# Designing a minibinder for an acyl-CoA dehydrogenase/oxidase C-terminal domain

This site poses a problem of mixed chemistry: its helices present leucine, methionine and aromatic side chains alongside lysines and glutamates. A binder has to cover the nonpolar surface while accommodating charges of both signs. The target is an acyl-CoA dehydrogenase/oxidase C-terminal domain-containing protein, and the binder is a 72-residue helical miniprotein. Every structure and outcome here is computed, and nothing has been measured.

Target sequence: MRVGSSVAAMIAGVAQAAFEAAMAYSKERVAFGRPICKFQVNRFKLVEMGMMVETSKLLVYKAAWLCDQKRPFAKEASMAKLFASEAACRITGQAVQLHGGYGYMKEYPVERYFRDARAGTIFEGTSEIQHEVIARLMGI

Starting binder: MSRELFIMIFKEILEIAEEYVAGRMNLSFEDKILLRDIIGRMIRYVPDELYPRGKKLYDKLNEEVERERRRR

Predicted complex (target, then binder):
Amino acid sequence: MRVGSSVAAMIAGVAQAAFEAAMAYSKERVAFGRPICKFQVNRFKLVEMGMMVETSKLLVYKAAWLCDQKRPFAKEASMAKLFASEAACRITGQAVQLHGGYGYMKEYPVERYFRDARAGTIFEGTSEIQHEVIARLMGI
Amino acid sequence: MSRELFIMIFKEILEIAEEYVAGRMNLSFEDKILLRDIIGRMIRYVPDELYPRGKKLYDKLNEEVERERRRR
């Protein structure tokens, strides 16, 4: 269970790094005379990324808090890992799209974060396996 | 994300709010705002039996966030 919590925290960190890179790029990159973060479609994407990062961190925090309280936390650790893995993959994918061709060709940090997010999901099992672990721990 | 997982995540988020309101867990001002906002976005898509629980926690968090904001 501690391994699952540590992996979830690591994956949330990858998601945060990818989000921060996307934010920085969107403020610096200009299109049509404006930073691309000023266009509504990109603003909505950035808000959604930020929300997924913070939700991942809260779930990781809850699992750690339960552990510190000497309370069962296996379910919460698995849920944190599952959500953080899905968030990291979505955020890094969106960050690569936001960077456009430069995200692929120049080996920008966001491309490495995308590969790391995929490795995280394979390393700890698939989403379906985590759903089964969580369901069993809930008694269903 | 499946509906079942969405509901489970929502319940976990509500439990964070409950532990905070009960005084057993501490949250920064920024985390209280985030928690309120997450509950508010998810509550529209949850089963009817979870809505009153979520609404109560949202309103409590919102009151505390707005009170603290006025002090700042």

## The middle of the binder's first helix

Round 1 tries E12I. Binder E12 lies against target K62 and M79 and forms salt bridges with K62 and K75, but it is also near the like-charged E76. The substitution presumably makes the binder inferior to the starting design, and no reliable pose emerges. Isoleucine may suit such polar neighbors poorly.

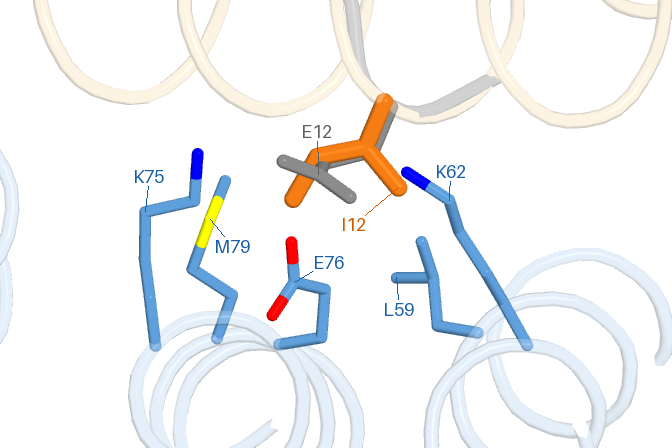
E12I overlaid on the earlier pose near target K62, K75, E76 and M79, with the old side chain gray, the new one orange and target residues blue. Each close-up shows one of several predicted models, with close polar atoms joined by dashes; the text follows the consensus of the predictions, so the two can differ.

Round 2 tries I9T, where the binder's isoleucine rests on target L59 and F83. If tested, it is expected to come out behind the starting design. Its placement is uncertain, perhaps because threonine offers less nonpolar surface in this setting.

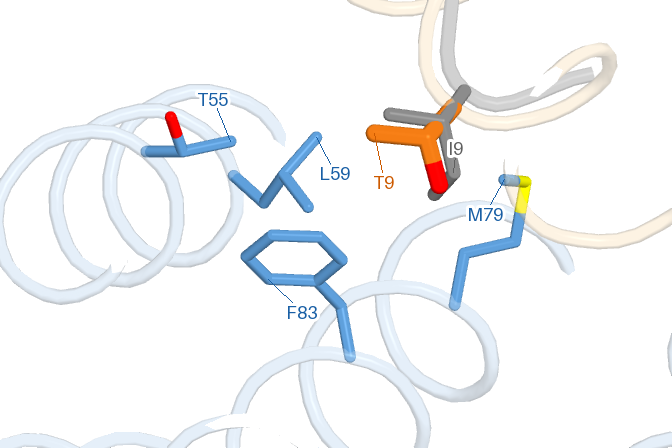
I9T with target T55, L59, M79 and F83.

Round 3 reverses the charge beside target K62 and K75 with E12R. The modelled complex appears less stable than the starting one and has no dependable pose. Repulsion from the lysines is a plausible cause.

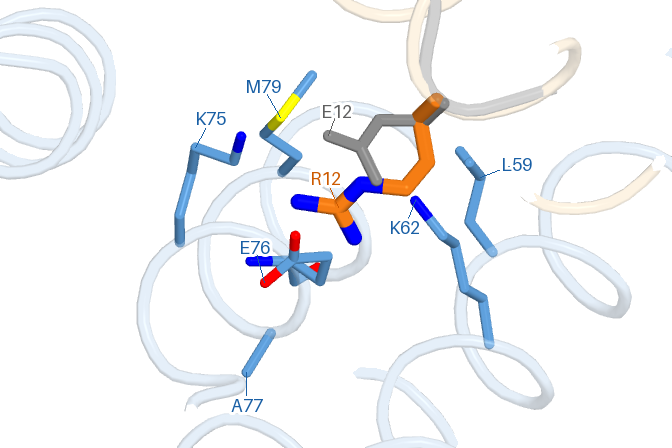
E12R overlaid on the earlier pose near target K62, K75 and E76.

In round 4, binder I13 only grazes target T55 and L59. Introduce I13L and the prediction is an improvement in binding. The leucine settles against target L58, probably because branching farther from the backbone gives it a more suitable reach. I13L is carried forward.

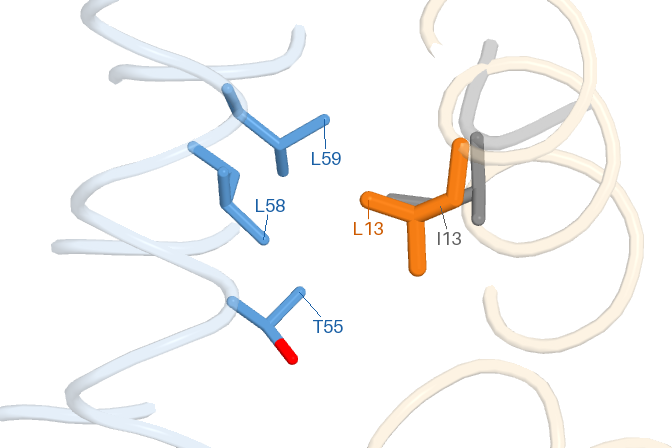
I13L with target T55, L58 and L59.

Round 5 repeats I9T with L13 in place, again replacing the isoleucine on target L59 and F83. According to the prediction, this variant binds far worse than the best design so far. No convincing pose forms, so L13 apparently cannot offset the smaller side chain.

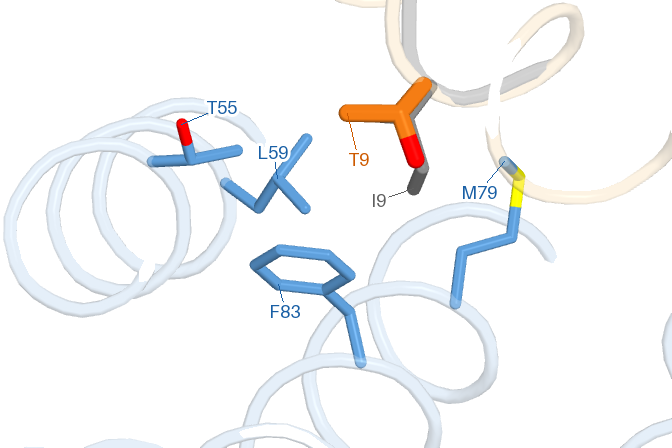
I9T overlaid on the earlier pose near target L59 and F83.

## The loop and its flanking helices

Round 6 tries L27F at a binder loop residue that just brushes target Y61. It is likely a setback for predicted binding. The pose is unresolved, and so light an original contact does little to explain why.

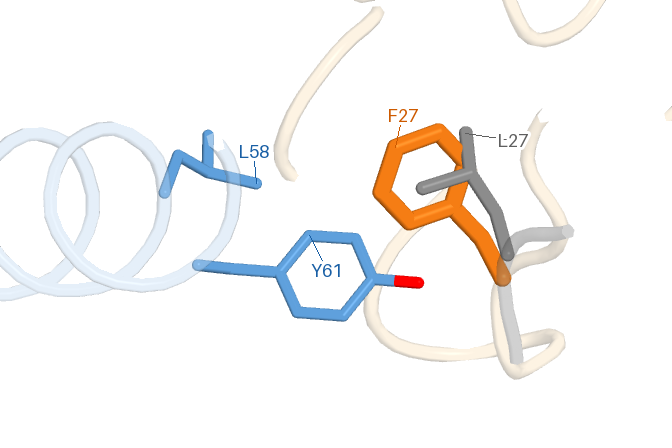
L27F with target L58 and Y61.

Round 7 makes M25G, removing a loop side chain that lies across target Y61 and W65. The binder presumably becomes far inferior to the best design so far, with no trustworthy pose. Methionine fits well against aromatic rings, whereas glycine probably leaves them uncovered and loosens the loop.

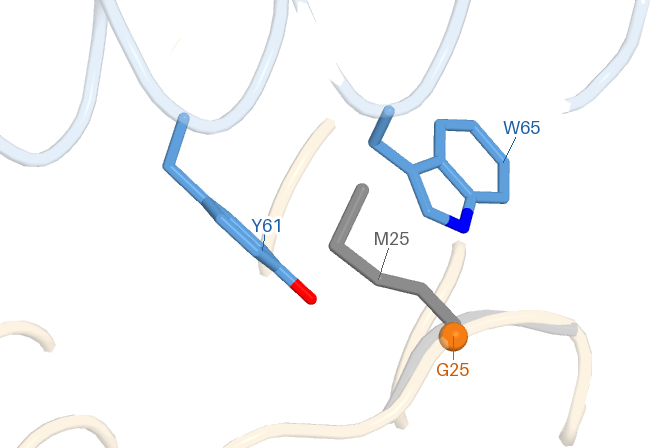
M25G overlaid on the earlier pose near target Y61 and W65.

Round 8 tries E15R on the first helix, where binder E15 touches and forms a salt bridge with target K62, close to E76. If tested, it is expected to fall far behind the best design so far. The model cannot place it reliably, which suggests that pairing with K62 matters more than escaping the nearby acid.

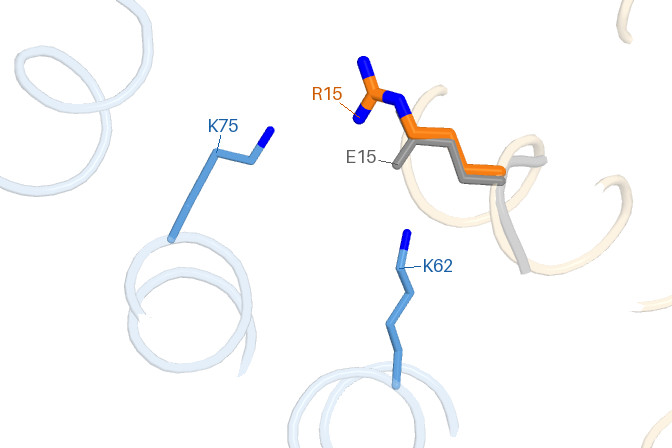
E15R with target K62 and K75.

Round 9 tries I38K on the second helix, where binder I38 contacts target M51 and E54. Carrying it, the modelled complex appears far less stable than the best design so far, and no clear pose results. Although E54 is a potential partner for lysine, putting a charge into this packed spot probably costs too much.

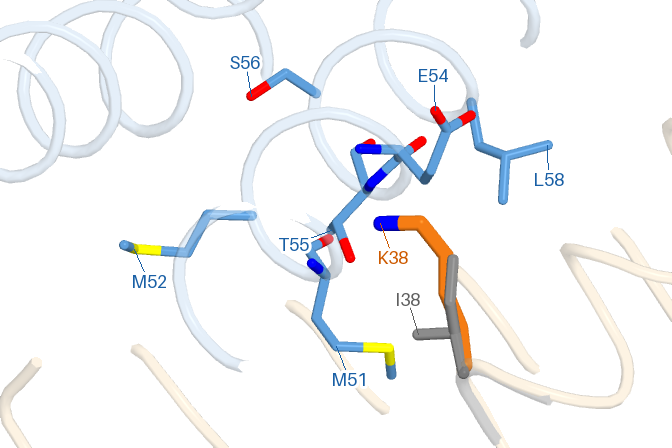
I38K overlaid on the earlier pose near target M51, E54 and T55.

Round 10 returns to binder E12, still paired with target K62 and K75, touching M79 and near E76. Introduce E12Q and the result is a large predicted improvement in binding. Glutamine hydrogen-bonds to K62 and fits against target L59, K62 and M79, while binder D31 gains contact with target L58. Unlike isoleucine or arginine, it keeps glutamate's shape and can accept a hydrogen bond from lysine. Shedding the repulsion from E76 and the cost of burying a charge may outweigh the lost salt bridges. E12Q is kept.

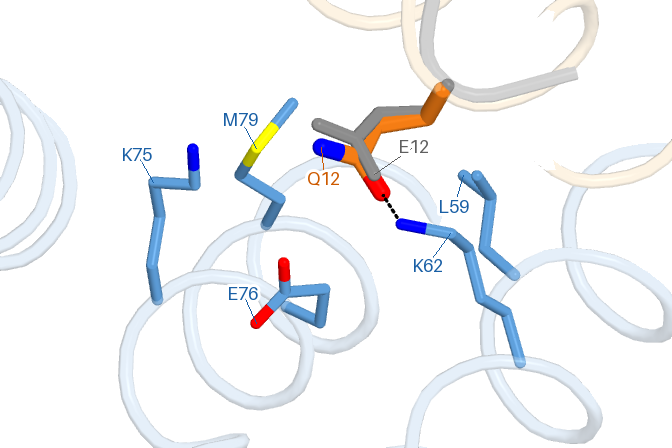
E12Q with target L59, K62, K75, E76 and M79.

Round 11 tries L27D, with the binder's leucine now resting on target Y61. The variant is predicted to bind far worse than the best design so far and lacks a credible pose. Since phenylalanine also fared poorly, leucine's shape may matter as well as its lack of charge.

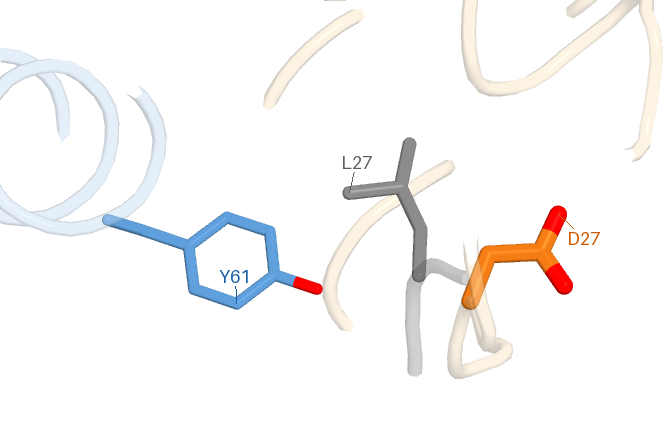
L27D overlaid on the earlier pose near target Y61.

Round 12 makes L34I on the second helix, where binder L34 leans on target E54. It is likely an improvement in predicted binding, and it is kept. Isoleucine touches the same residue, so the contacts do not explain the gain.

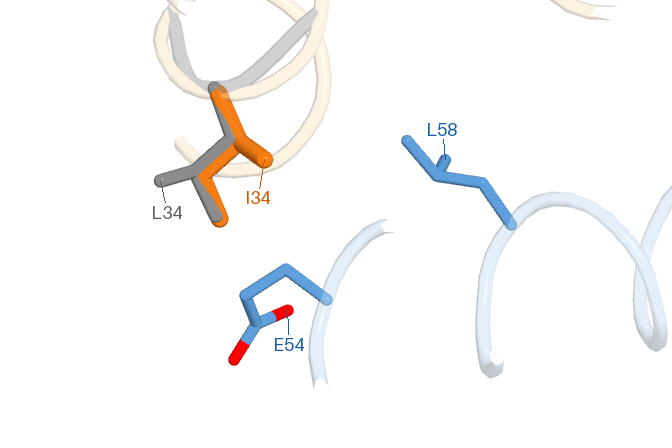
L34I near target E54 and L58, with the old binder overlaid on the new pose.

Round 13 tries L27Y, with binder L27 again only skimming target Y61. This presumably leaves the binder far inferior to the best design so far. As with phenylalanine, no pose is well supported, and the loop may not accommodate a ring.

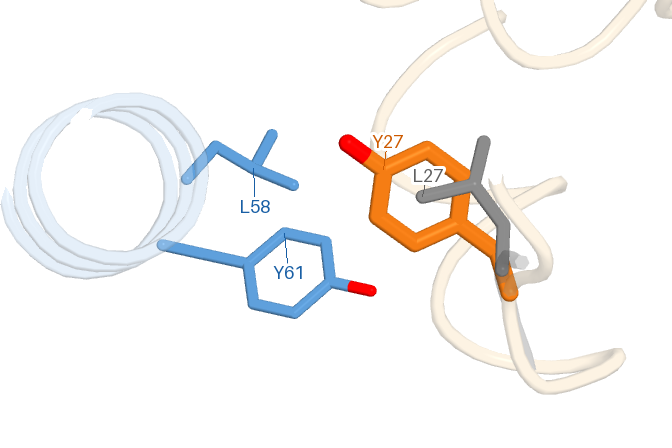
L27Y overlaid on the earlier pose near target L58 and Y61.

## The patch around target F83

Round 14 tries M1F at the binder's N-terminus, which touches target F83. If tested, it is expected to come out about level with the best design so far. The ring reaches target M52, E86 and R90 as well as F83, but extra contact at a potentially mobile chain end may be worth little. M1 stays.

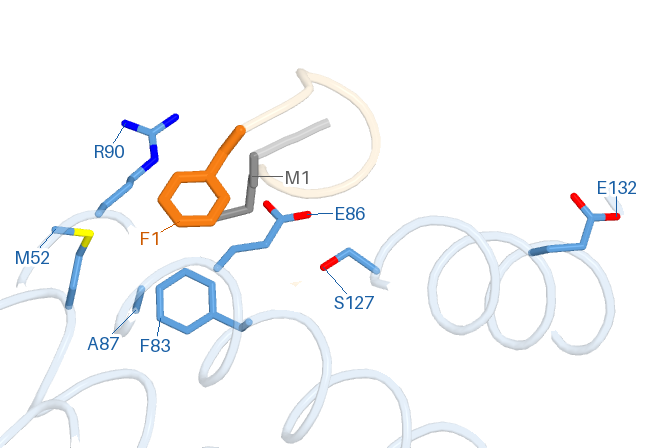
M1F with target M52, F83, E86 and R90.

Round 15 combines I9T+P52R. Binder I9 lies on target L59 and F83, while binder P52, in the third helix, has no consistent target contact. The modelled complex appears more stable than the best design so far, and both substitutions are kept. T9 retains only F83, R52 makes no lasting contact, and binder E15 stops packing against target K62 but keeps its salt bridge. These contacts do not explain the gain. Replacing proline might help the helix, or Q12 and I34, acquired since I9T was last tried, might make threonine tolerable. Neither substitution can be credited alone.

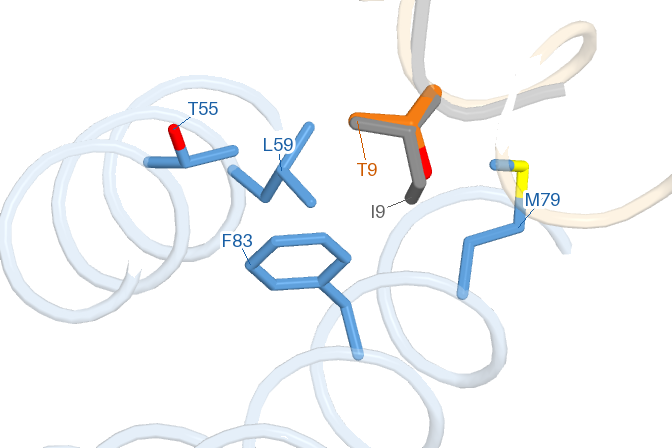
I9T with target T55, L59, M79 and F83.

## The edge around target Y61 and W65

In round 16, binder E19 lies against target W65 and forms a salt bridge with R71. Introduce E19R and a steep decline in binding is predicted. No reliable pose remains, probably because an attractive pair becomes two facing arginines.

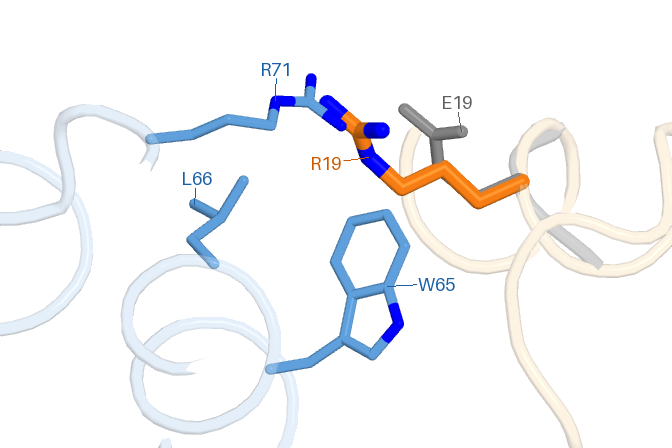
E19R overlaid on the earlier pose near target W65 and R71.

Round 17 retries L27Y on the updated binder, whose L27 still grazes target Y61. According to the prediction, it binds far worse than the best design so far. The pose is again unresolved, so the intervening substitutions do not seem to make tyrosine acceptable.

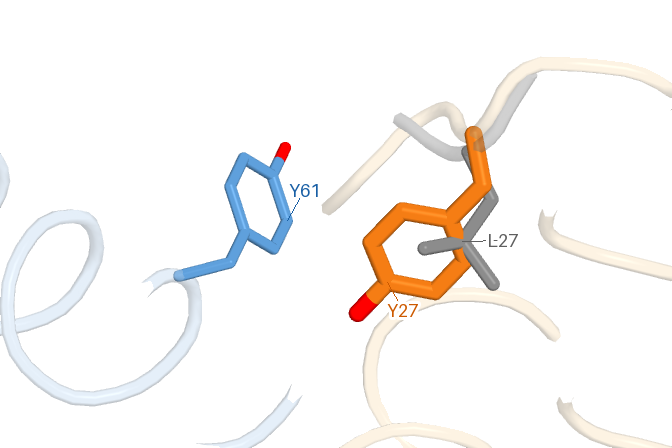
L27Y overlaid on the earlier pose near target Y61.

Round 18 tries L27N at the same light contact with target Y61. It is likely a large setback for predicted binding. Asparagine makes no persistent target contact, binder Q12 stops packing on target K62, and binder E19 loses its salt bridge to R71, although binder D31 moves clear of the like-charged E54. With aromatic, acidic and neutral polar replacements all faring poorly, leucine may shape the loop and so position other contacts.

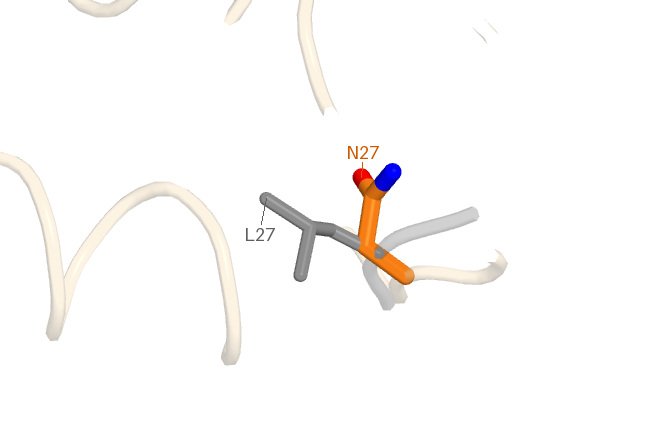
L27N with the old binder overlaid on the new pose and no target residue close enough to draw.

## Along the length of the first helix

Round 19 combines L5M+I16F. Binder L5 contacts target L82 and E86, and binder I16 sits on target L58 and K62. The pair presumably makes the binder far inferior to the best design so far. M5 adds target F83, while F16 leaves L58 to lie against Y61, K62 and W65. Binder I34 gains target L58, but Q12 loses its packing on L59 and K62, L13 loses T55, and binder R24 approaches the like-charged R71. The new contacts may come at the expense of the central fit, though neither substitution is isolated.

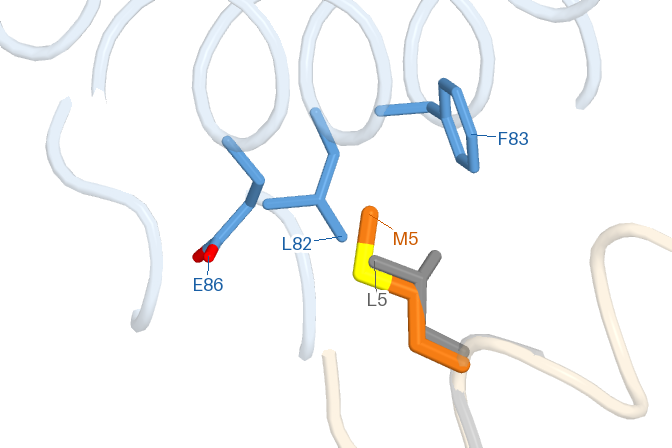
L5M near target L82, F83 and E86, with the old binder overlaid on the new pose.

## What the target wants

The best design overall comes from round 15 and carries I9T+E12Q+I13L+L34I+P52R. It is predicted to bind far better than the starting design, and its modelled interface is well defined.

Final binder: MSRELFIMTFKQLLEIAEEYVAGRMNLSFEDKIILRDIIGRMIRYVPDELYRRGKKLYDKLNEEVERERRRR

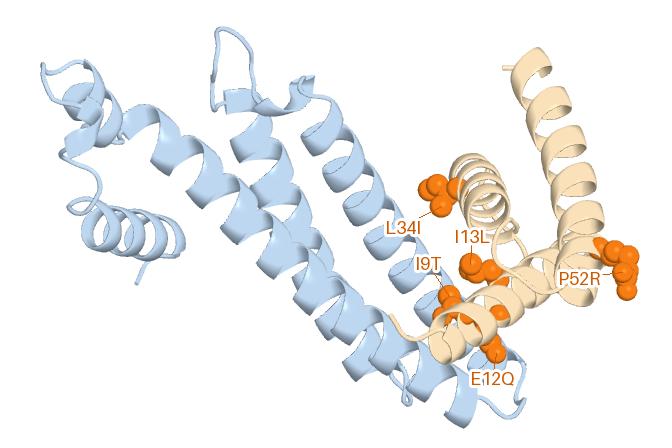
The final complex, with the target pale blue, the binder pale orange and side chains that differ from the start as orange spheres.

At the center, the predictions favor neutral, polar glutamine at binder position 12, hydrogen-bonded to target K62, and leucine at 13 against target T55 and L58. They favor acids at binder 15 and 19, facing target K62 and R71. Aliphatic residues cover much of the rest: binder M25 on target Y61 and W65, I16 on L58 and K62, and I34 and I38 along the stretch from M51 to T55. Near target F83, methionine and phenylalanine serve about equally at binder position 1, while threonine at 9 is supported only in the later design, together with R52.

The predictions disfavor positive charge at binder 12, 15, 19 and 38, isoleucine at 12, glycine at 25 and the L5M+I16F pair. They also favor leaving binder L27 in place, however little of the target it touches.